# A nanobody interface with Nitrososphaerota acylphosphatase

The target is an acylphosphatase from Nitrososphaerota, and the binder is a nanobody (VHH). Nothing here is measured: the structures are predicted, and every binding outcome is inferred from them.

Target sequence: MNARLIITGNVQGVGFRAFVRNRAIKNNITGWVKNLDDGSVEALLSGSQENLDKLIEITRRGTPWSKVSDVVVTYSEDQKEYSLFEIIS

Starting nanobody: QVQLVESGGGVVQPGRSLRLSCAASGFTIGSYIAGWYRQAPGKQRELVASIDADDDYTYYADSVKGRFTISRDNSKNTMYLQMNSLKPEDTAVYYCAKEKGDYYGEDDIVWGQGTQVTVSS

Modelled complex:
Amino acid sequence: MNARLIITGNVQGVGFRAFVRNRAIKNNITGWVKNLDDGSVEALLSGSQENLDKLIEITRRGTPWSKVSDVVVTYSEDQKEYSLFEIIS
Amino acid sequence: QVQLVESGGGVVQPGRSLRLSCAASGFTIGSYIAGWYRQAPGKQRELVASIDADDDYTYYADSVKGRFTISRDNSKNTMYLQMNSLKPEDTAVYYCAKEKGDYYGEDDIVWGQGTQVTVSS
Repeated sequence: MNARLIITGNVQGVGFRAFVRNRAIKNNITGWVKNLDDGSVEALLSGSQENLDKLIEITRRGTPWSKVSDVVVTYSEDQKEYSLFEIIS
Repeated sequence: QVQLVESGGGVVQPGRSLRLSCAASGFTIGSYIAGWYRQAPGKQRELVASIDADDDYTYYADSVKGRFTISRDNSKNTMYLQMNSLKPEDTAVYYCAKEKGDYYGEDDIVWGQGTQVTVSS
């Protein structure tokens, strides 16, 4: 199962991509995370729905360095699989 | 023992520059998200600038963009804040800060002691 996230707020330059990657690894989630040109962060998460929902909630809470304004989530049962979780610059 | 020690604060006139330094010990400064917060009297501490671990992505508060530059020198294990074109509203105690190393279930930031910057005519 896949979830595509668009995360807005003060989320670039504040360690947010590393935070998402580290939590994805701990929750057996693969995919990627990247900064978008408009200042938002995009992530593609692949894993069980239970683990995806955990990571999404962790992402909504954010970190002391960031301010997460919104997380837009799109679920799909896309068959594309990922072997790792990568930060894409 | 993890420590962050700030230096370089002082009293300056508007339009002048200061460079703050943050010497790190007990860890490698480039391995963690780190940055500068400031707290003006009667206000909440706010993030001024930060720099991501592993790449050069930076964050600046809108009030300091174009005037302040964050950097680090891994050979000296030191982070810097170059503050140009200082304004009275930049008056605050400036704190060096780093992530504690865990974003899940731990919200703590490791703080330095703070250094006073006062901009007045």

The site on the target spans a loop from N10 to G15, a helix face from R17 to K26, strand residue N35 and a second loop carrying T63, P64 and W65. Numbering is sequential along each chain and follows no antibody scheme. Each step changes the best nanobody so far, the incumbent, and is compared with it.

## Around target W65

Step 1 evaluates I33W, which is predicted to hurt binding. In CDR1, I33 rests against target V14, G15 and W65. The variant cannot be placed confidently, possibly because tryptophan is too bulky for this space.

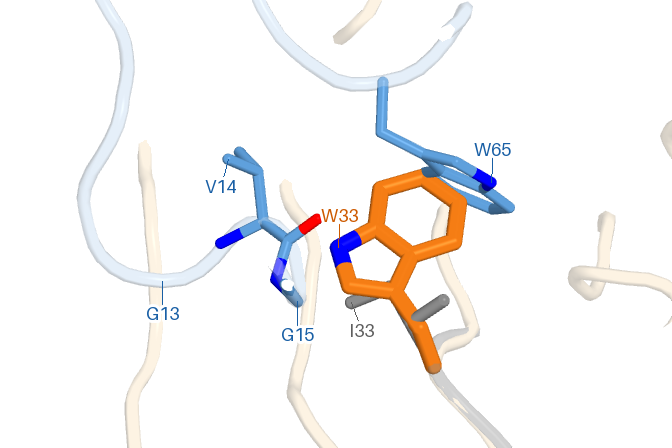
I33W overlaid on the earlier pose near target V14, G15 and W65, with the old side chain gray, the new one orange and target residues blue. Each close-up shows one of several predicted models, with close polar atoms joined by dashes; the text counts only contacts that most of the models share.

In step 2, K98F/E99S within CDR3 favors predicted binding and becomes the incumbent. Position 98 only grazes target W65 before and after. E99 also grazes it, whereas S99 packs against it and forms a hydrogen bond. A small neutral residue may suit the indole ring better, though neither change is tested alone.

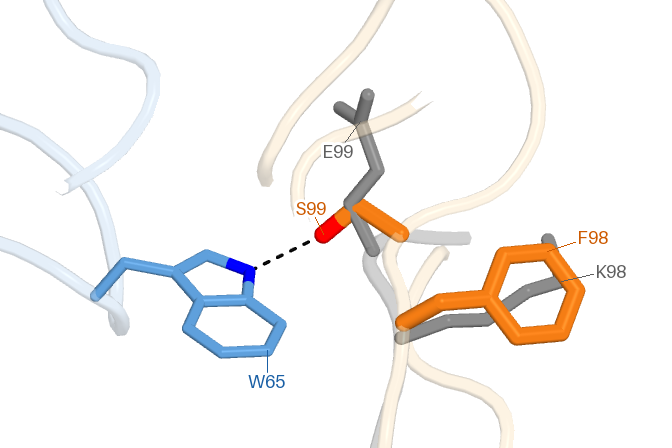
K98F/E99S beside target W65.

## The target's G13 loop and adjoining helix

With Y59T/Y103N in step 3, the nanobody is expected to grip the target far worse. In CDR2, Y59 lies across target N10, G13 and V14, while CDR3's Y103 has no steady contact in this incumbent. No reliable pose emerges, but the old contacts make the loss of Y59 the likelier cause.

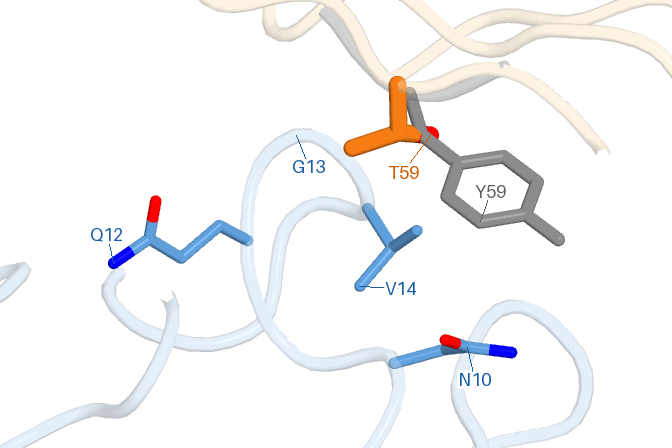
Y59T overlaid on the earlier pose near target N10, G13 and V14.

For Y59I/Y104D in step 4, predicted affinity falls steeply. The nanobody gives up both the Y59 ring on the loop and the Y104 ring against target A18 and F19, and its placement becomes uncertain. Aspartate seems a poor partner for that nonpolar patch, but either change could be responsible.

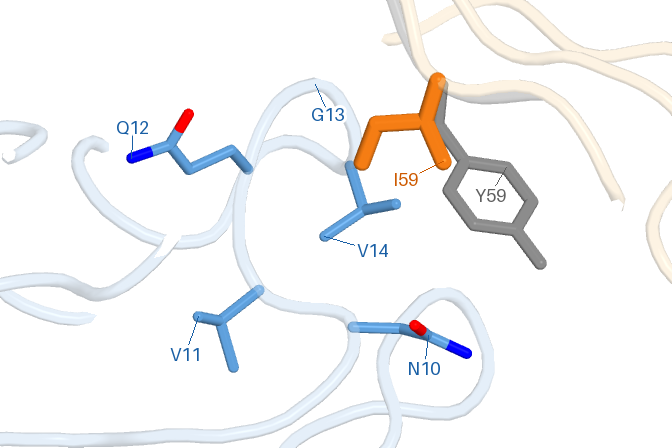
Y59I overlaid on the earlier pose along target N10 to V14.

Step 5 carries D102T/Y104Q, which is modelled to underperform the incumbent by a wide margin. Binder D102 only brushes target N22, so losing the Y104 ring from target A18 and F19 is the more plausible cause. There is no dependable pose to confirm this.

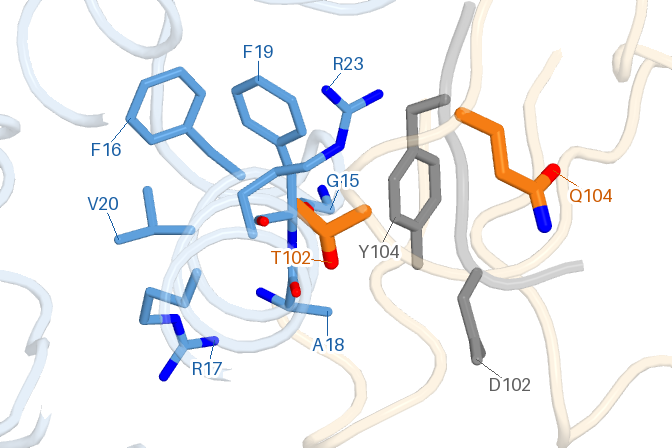
D102T/Y104Q overlaid on the earlier pose near target A18, F19 and R23.

As a result of T58N in step 6, much predicted affinity is lost. In CDR2, T58 makes only glancing contact with target Q12 and G13, and the variant has no clear placement. The contacts do not explain so large an effect.

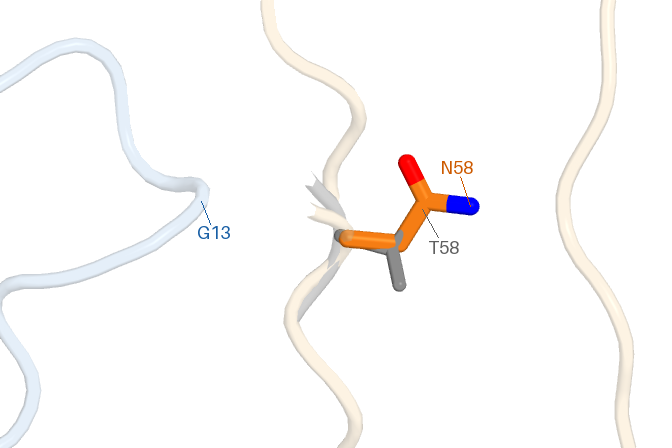
T58N overlaid on the earlier pose near target G13.

Step 7 evaluates Y59T alone, which severely hurts predicted binding. The pose is again unreliable, so this change suffices for a loss like that of step 3. Glycine leaves the backbone exposed at target G13, and a flat ring probably covers it, along with N10 and V14, better than a short branched side chain can.

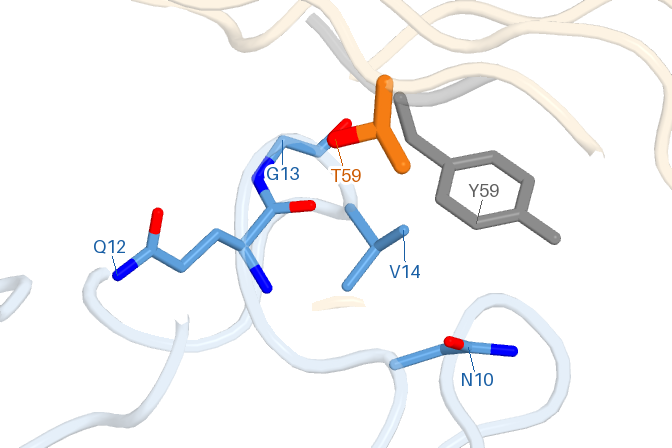
Y59T overlaid on the earlier pose beside target N10, Q12, G13 and V14.

## Where the two target loops meet

In step 8, F98K/S99K within CDR3 disfavors predicted binding. It removes the serine that packs against and hydrogen-bonds to target W65, along with the marginal F98 contact. The new pose is uncertain, but long charged side chains may be unwelcome near the indole.

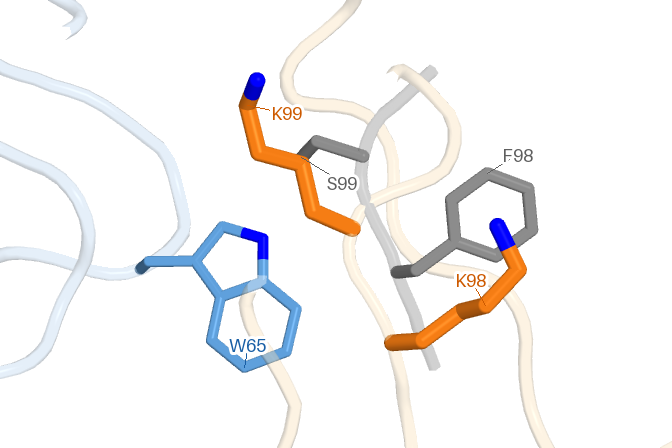
F98K/S99K beside target W65.

With I33V/D52I in step 9, the modelled grip is far worse, and no convincing pose remains. In CDR2, D52 touches target G13, hydrogen-bonds to the G15 backbone and forms a salt bridge with R17. Isoleucine can make neither polar interaction, while valine shortens the reach of binder position 33. Both may contribute.

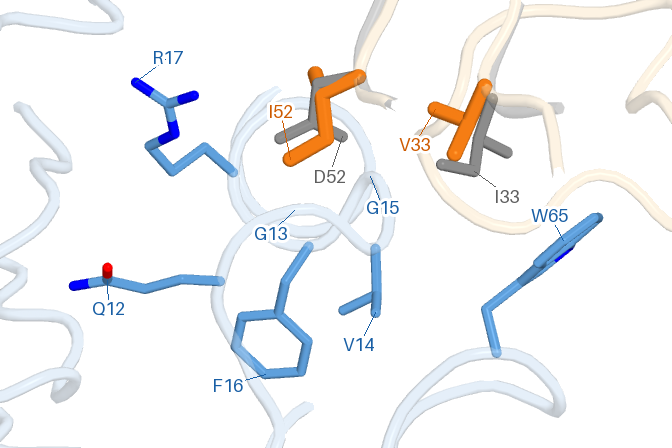
I33V/D52I overlaid on the earlier pose near target G13, G15, R17 and W65.

For I33L/S50H in step 10, computed affinity falls sharply. In CDR2, S50 hydrogen-bonds to the target's G13 backbone and sits against W65, which binder I33 also contacts. The variant cannot be placed reliably, perhaps because histidine crowds this junction.

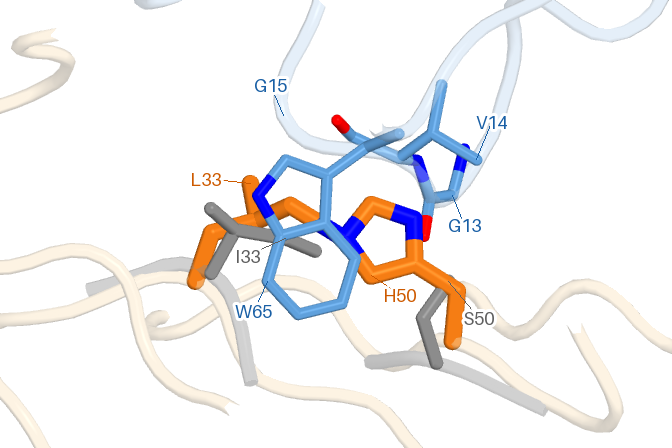
I33L/S50H overlaid on the earlier pose near target G13, V14, G15 and W65.

Step 11 carries I33L alone, which outperforms the incumbent in predicted binding and replaces it. L33 keeps the contacts with target V14, G15 and W65, although binder S99 loses its hydrogen bond to W65. Leucine's different branching may fit this surface better. The result also points to S50H as the problem in step 10.

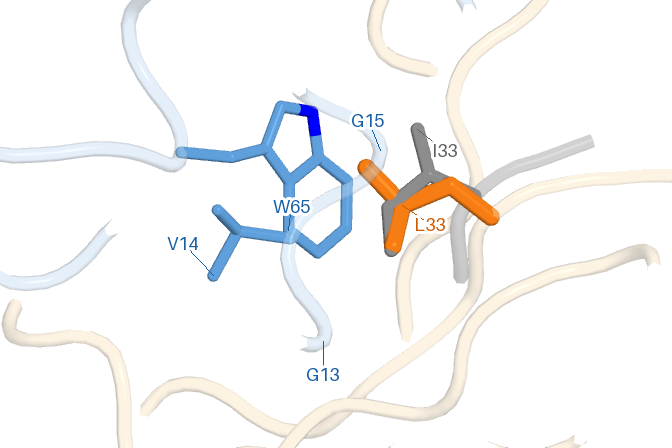
I33L against target V14, G15 and W65.

As a result of S50T/S99Y in step 12, a great deal of predicted affinity is lost. Both serines lie against target W65, and S50 also bonds to the target's G13 backbone. Both replacements are larger, which suggests crowding, though no trustworthy pose shows it.

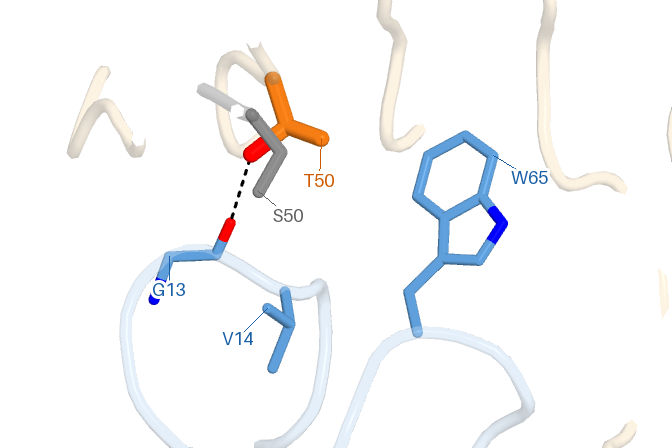
S50T beside target G13, V14 and W65.

Step 13 evaluates A97D/I109V, which is predicted to hurt binding badly. In CDR3, A97 skims target W65 and I109 packs against it, while the variant's placement is unclear. A partly buried charge, reduced nonpolar contact or both could account for the loss.

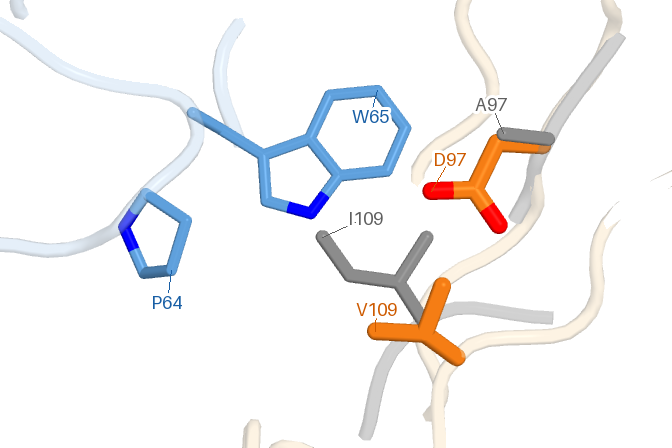
A97D/I109V overlaid on the earlier pose near target P64 and W65.

## The target's helix face and the rim of W65

In step 14, Y103L within CDR3 has a roughly neutral influence on predicted binding, and the incumbent stays. Y103 now lies against target A18 and F19, whereas L103 only grazes N22. Binder Y57 also loses its packing with target R17. The ring at 103 appears dispensable.

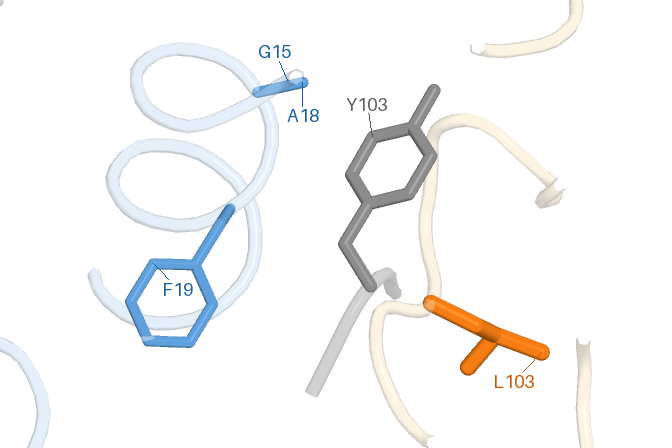
Y103L near target G15, A18 and F19.

With A34T/Y57S in step 15, the nanobody is predicted to grip better, and both changes are kept. In CDR2, Y57 leans on target R17 and N35, whereas S57 hydrogen-bonds to R17. CDR1 position 34 stays at the fringe of target W65, and binder D52 loses a hydrogen bond to the target's G13 backbone. The new polar contact may explain the gain, but A34T could contribute.

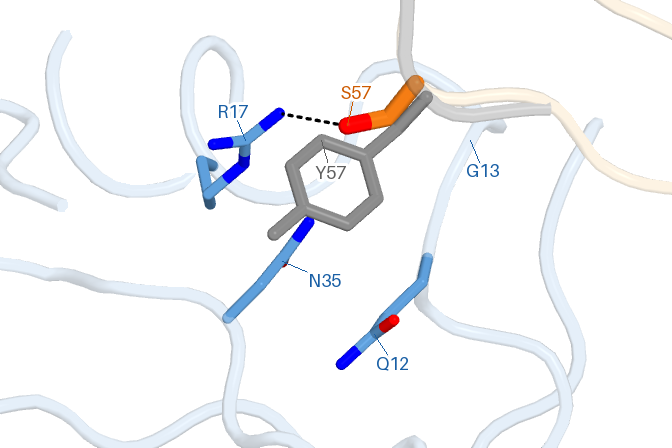
Y57S near target G13, R17 and N35.

For D55N/S99N in step 16, predicted affinity rises, giving a new incumbent. In CDR2, the salt bridge from D55 to target R17 gives way to a slight contact, and N99 packs against target W65 as serine does. Binder S57 gains a hydrogen bond to the target's G13 backbone. CDR2 may be better seated, although the two changes cannot be separated.

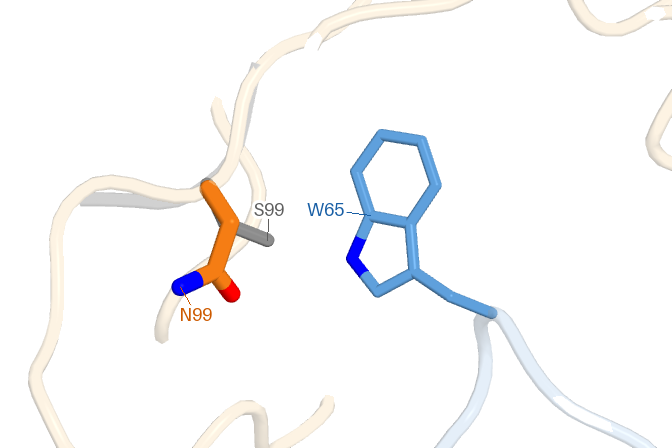
S99N beside target W65.

Step 17 carries L33W/N99Y, which falls far short of the incumbent in modelled binding. Large rings replace two residues that pack against target W65, and the pose becomes uncertain. As in steps 1 and 12, too much bulk is a reasonable inference.

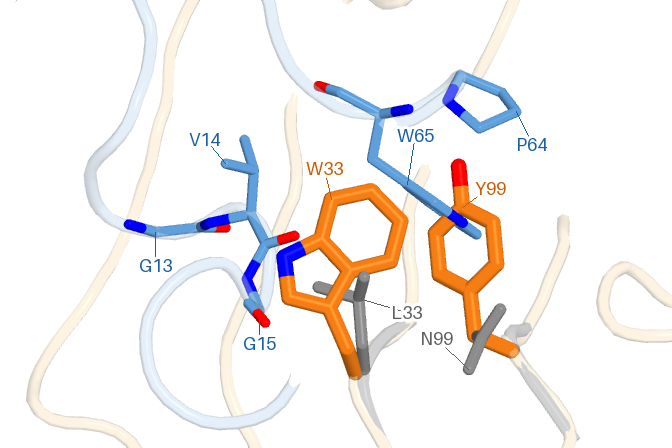
L33W/N99Y overlaid on the earlier pose near target V14, G15, P64 and W65.

As a result of F98K/Y103D in step 18, predicted affinity drops heavily. Position 98 still only brushes target W65, while 103 trades packing against target N22 and R23 for salt bridges with R23 and K26. Binder Y59 and N99 gain hydrogen bonds to target N10 and W65, respectively. However, binder L33, Y104 and E106 lose their respective packing with target G15, T63 and P64. Polar contacts compete with water and may not repay that loss.

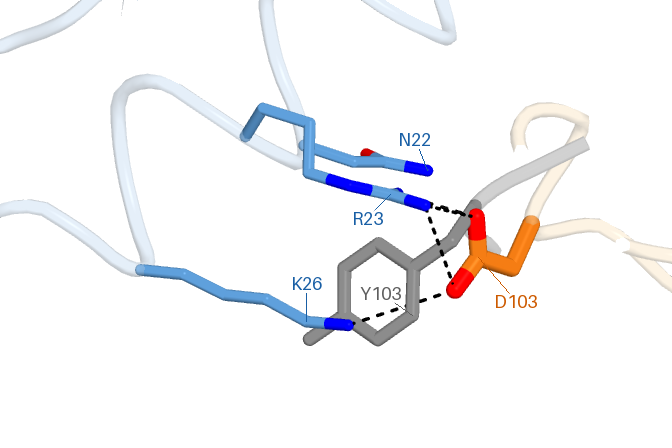
Y103D near target N22, R23 and K26.

## The whole interface

The best design comes from step 16 and ranks far above the start in predicted binding, with a confidently modelled interface. Relative to the start, it carries I33L/A34T/D55N/Y57S/K98F/E99N.

Final nanobody: QVQLVESGGGVVQPGRSLRLSCAASGFTIGSYLTGWYRQAPGKQRELVASIDADNDSTYYADSVKGRFTISRDNSKNTMYLQMNSLKPEDTAVYYCAFNKGDYYGEDDIVWGQGTQVTVSS

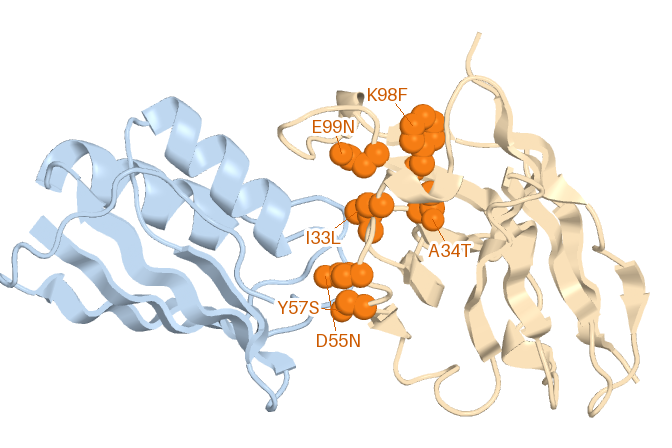
The final complex, with the target pale blue, the binder pale orange and side chains that differ from the start as orange spheres.

The predictions favor a close-fitting, uncharged pocket for target W65, built from binder L33, S50, A97, N99 and I109 with framework residues Y37 and L47. Leucine is preferred at 33, and the better designs pair a compact, neutral polar residue at 99 with F98.

Along the target's G13 loop, they favor the binder's Y59 ring and hydrogen bonds to the backbone from short side chains at S50, D52 and S57. D52 also pairs with target R17, whereas the salt bridge from binder position 55 appears expendable. T58 is favored over asparagine for unclear reasons. On the helix, the better designs keep aromatic Y104 against target A18 and F19, while position 103 tolerates leucine.

The predictions disfavor tryptophan at 33 and threonine at 59. On the weaker evidence of paired changes, they also argue against enlarging S50, placing tyrosine at 99, replacing D52 or Y104, putting charge at 97 to 99, and trading packing for salt bridges at 103.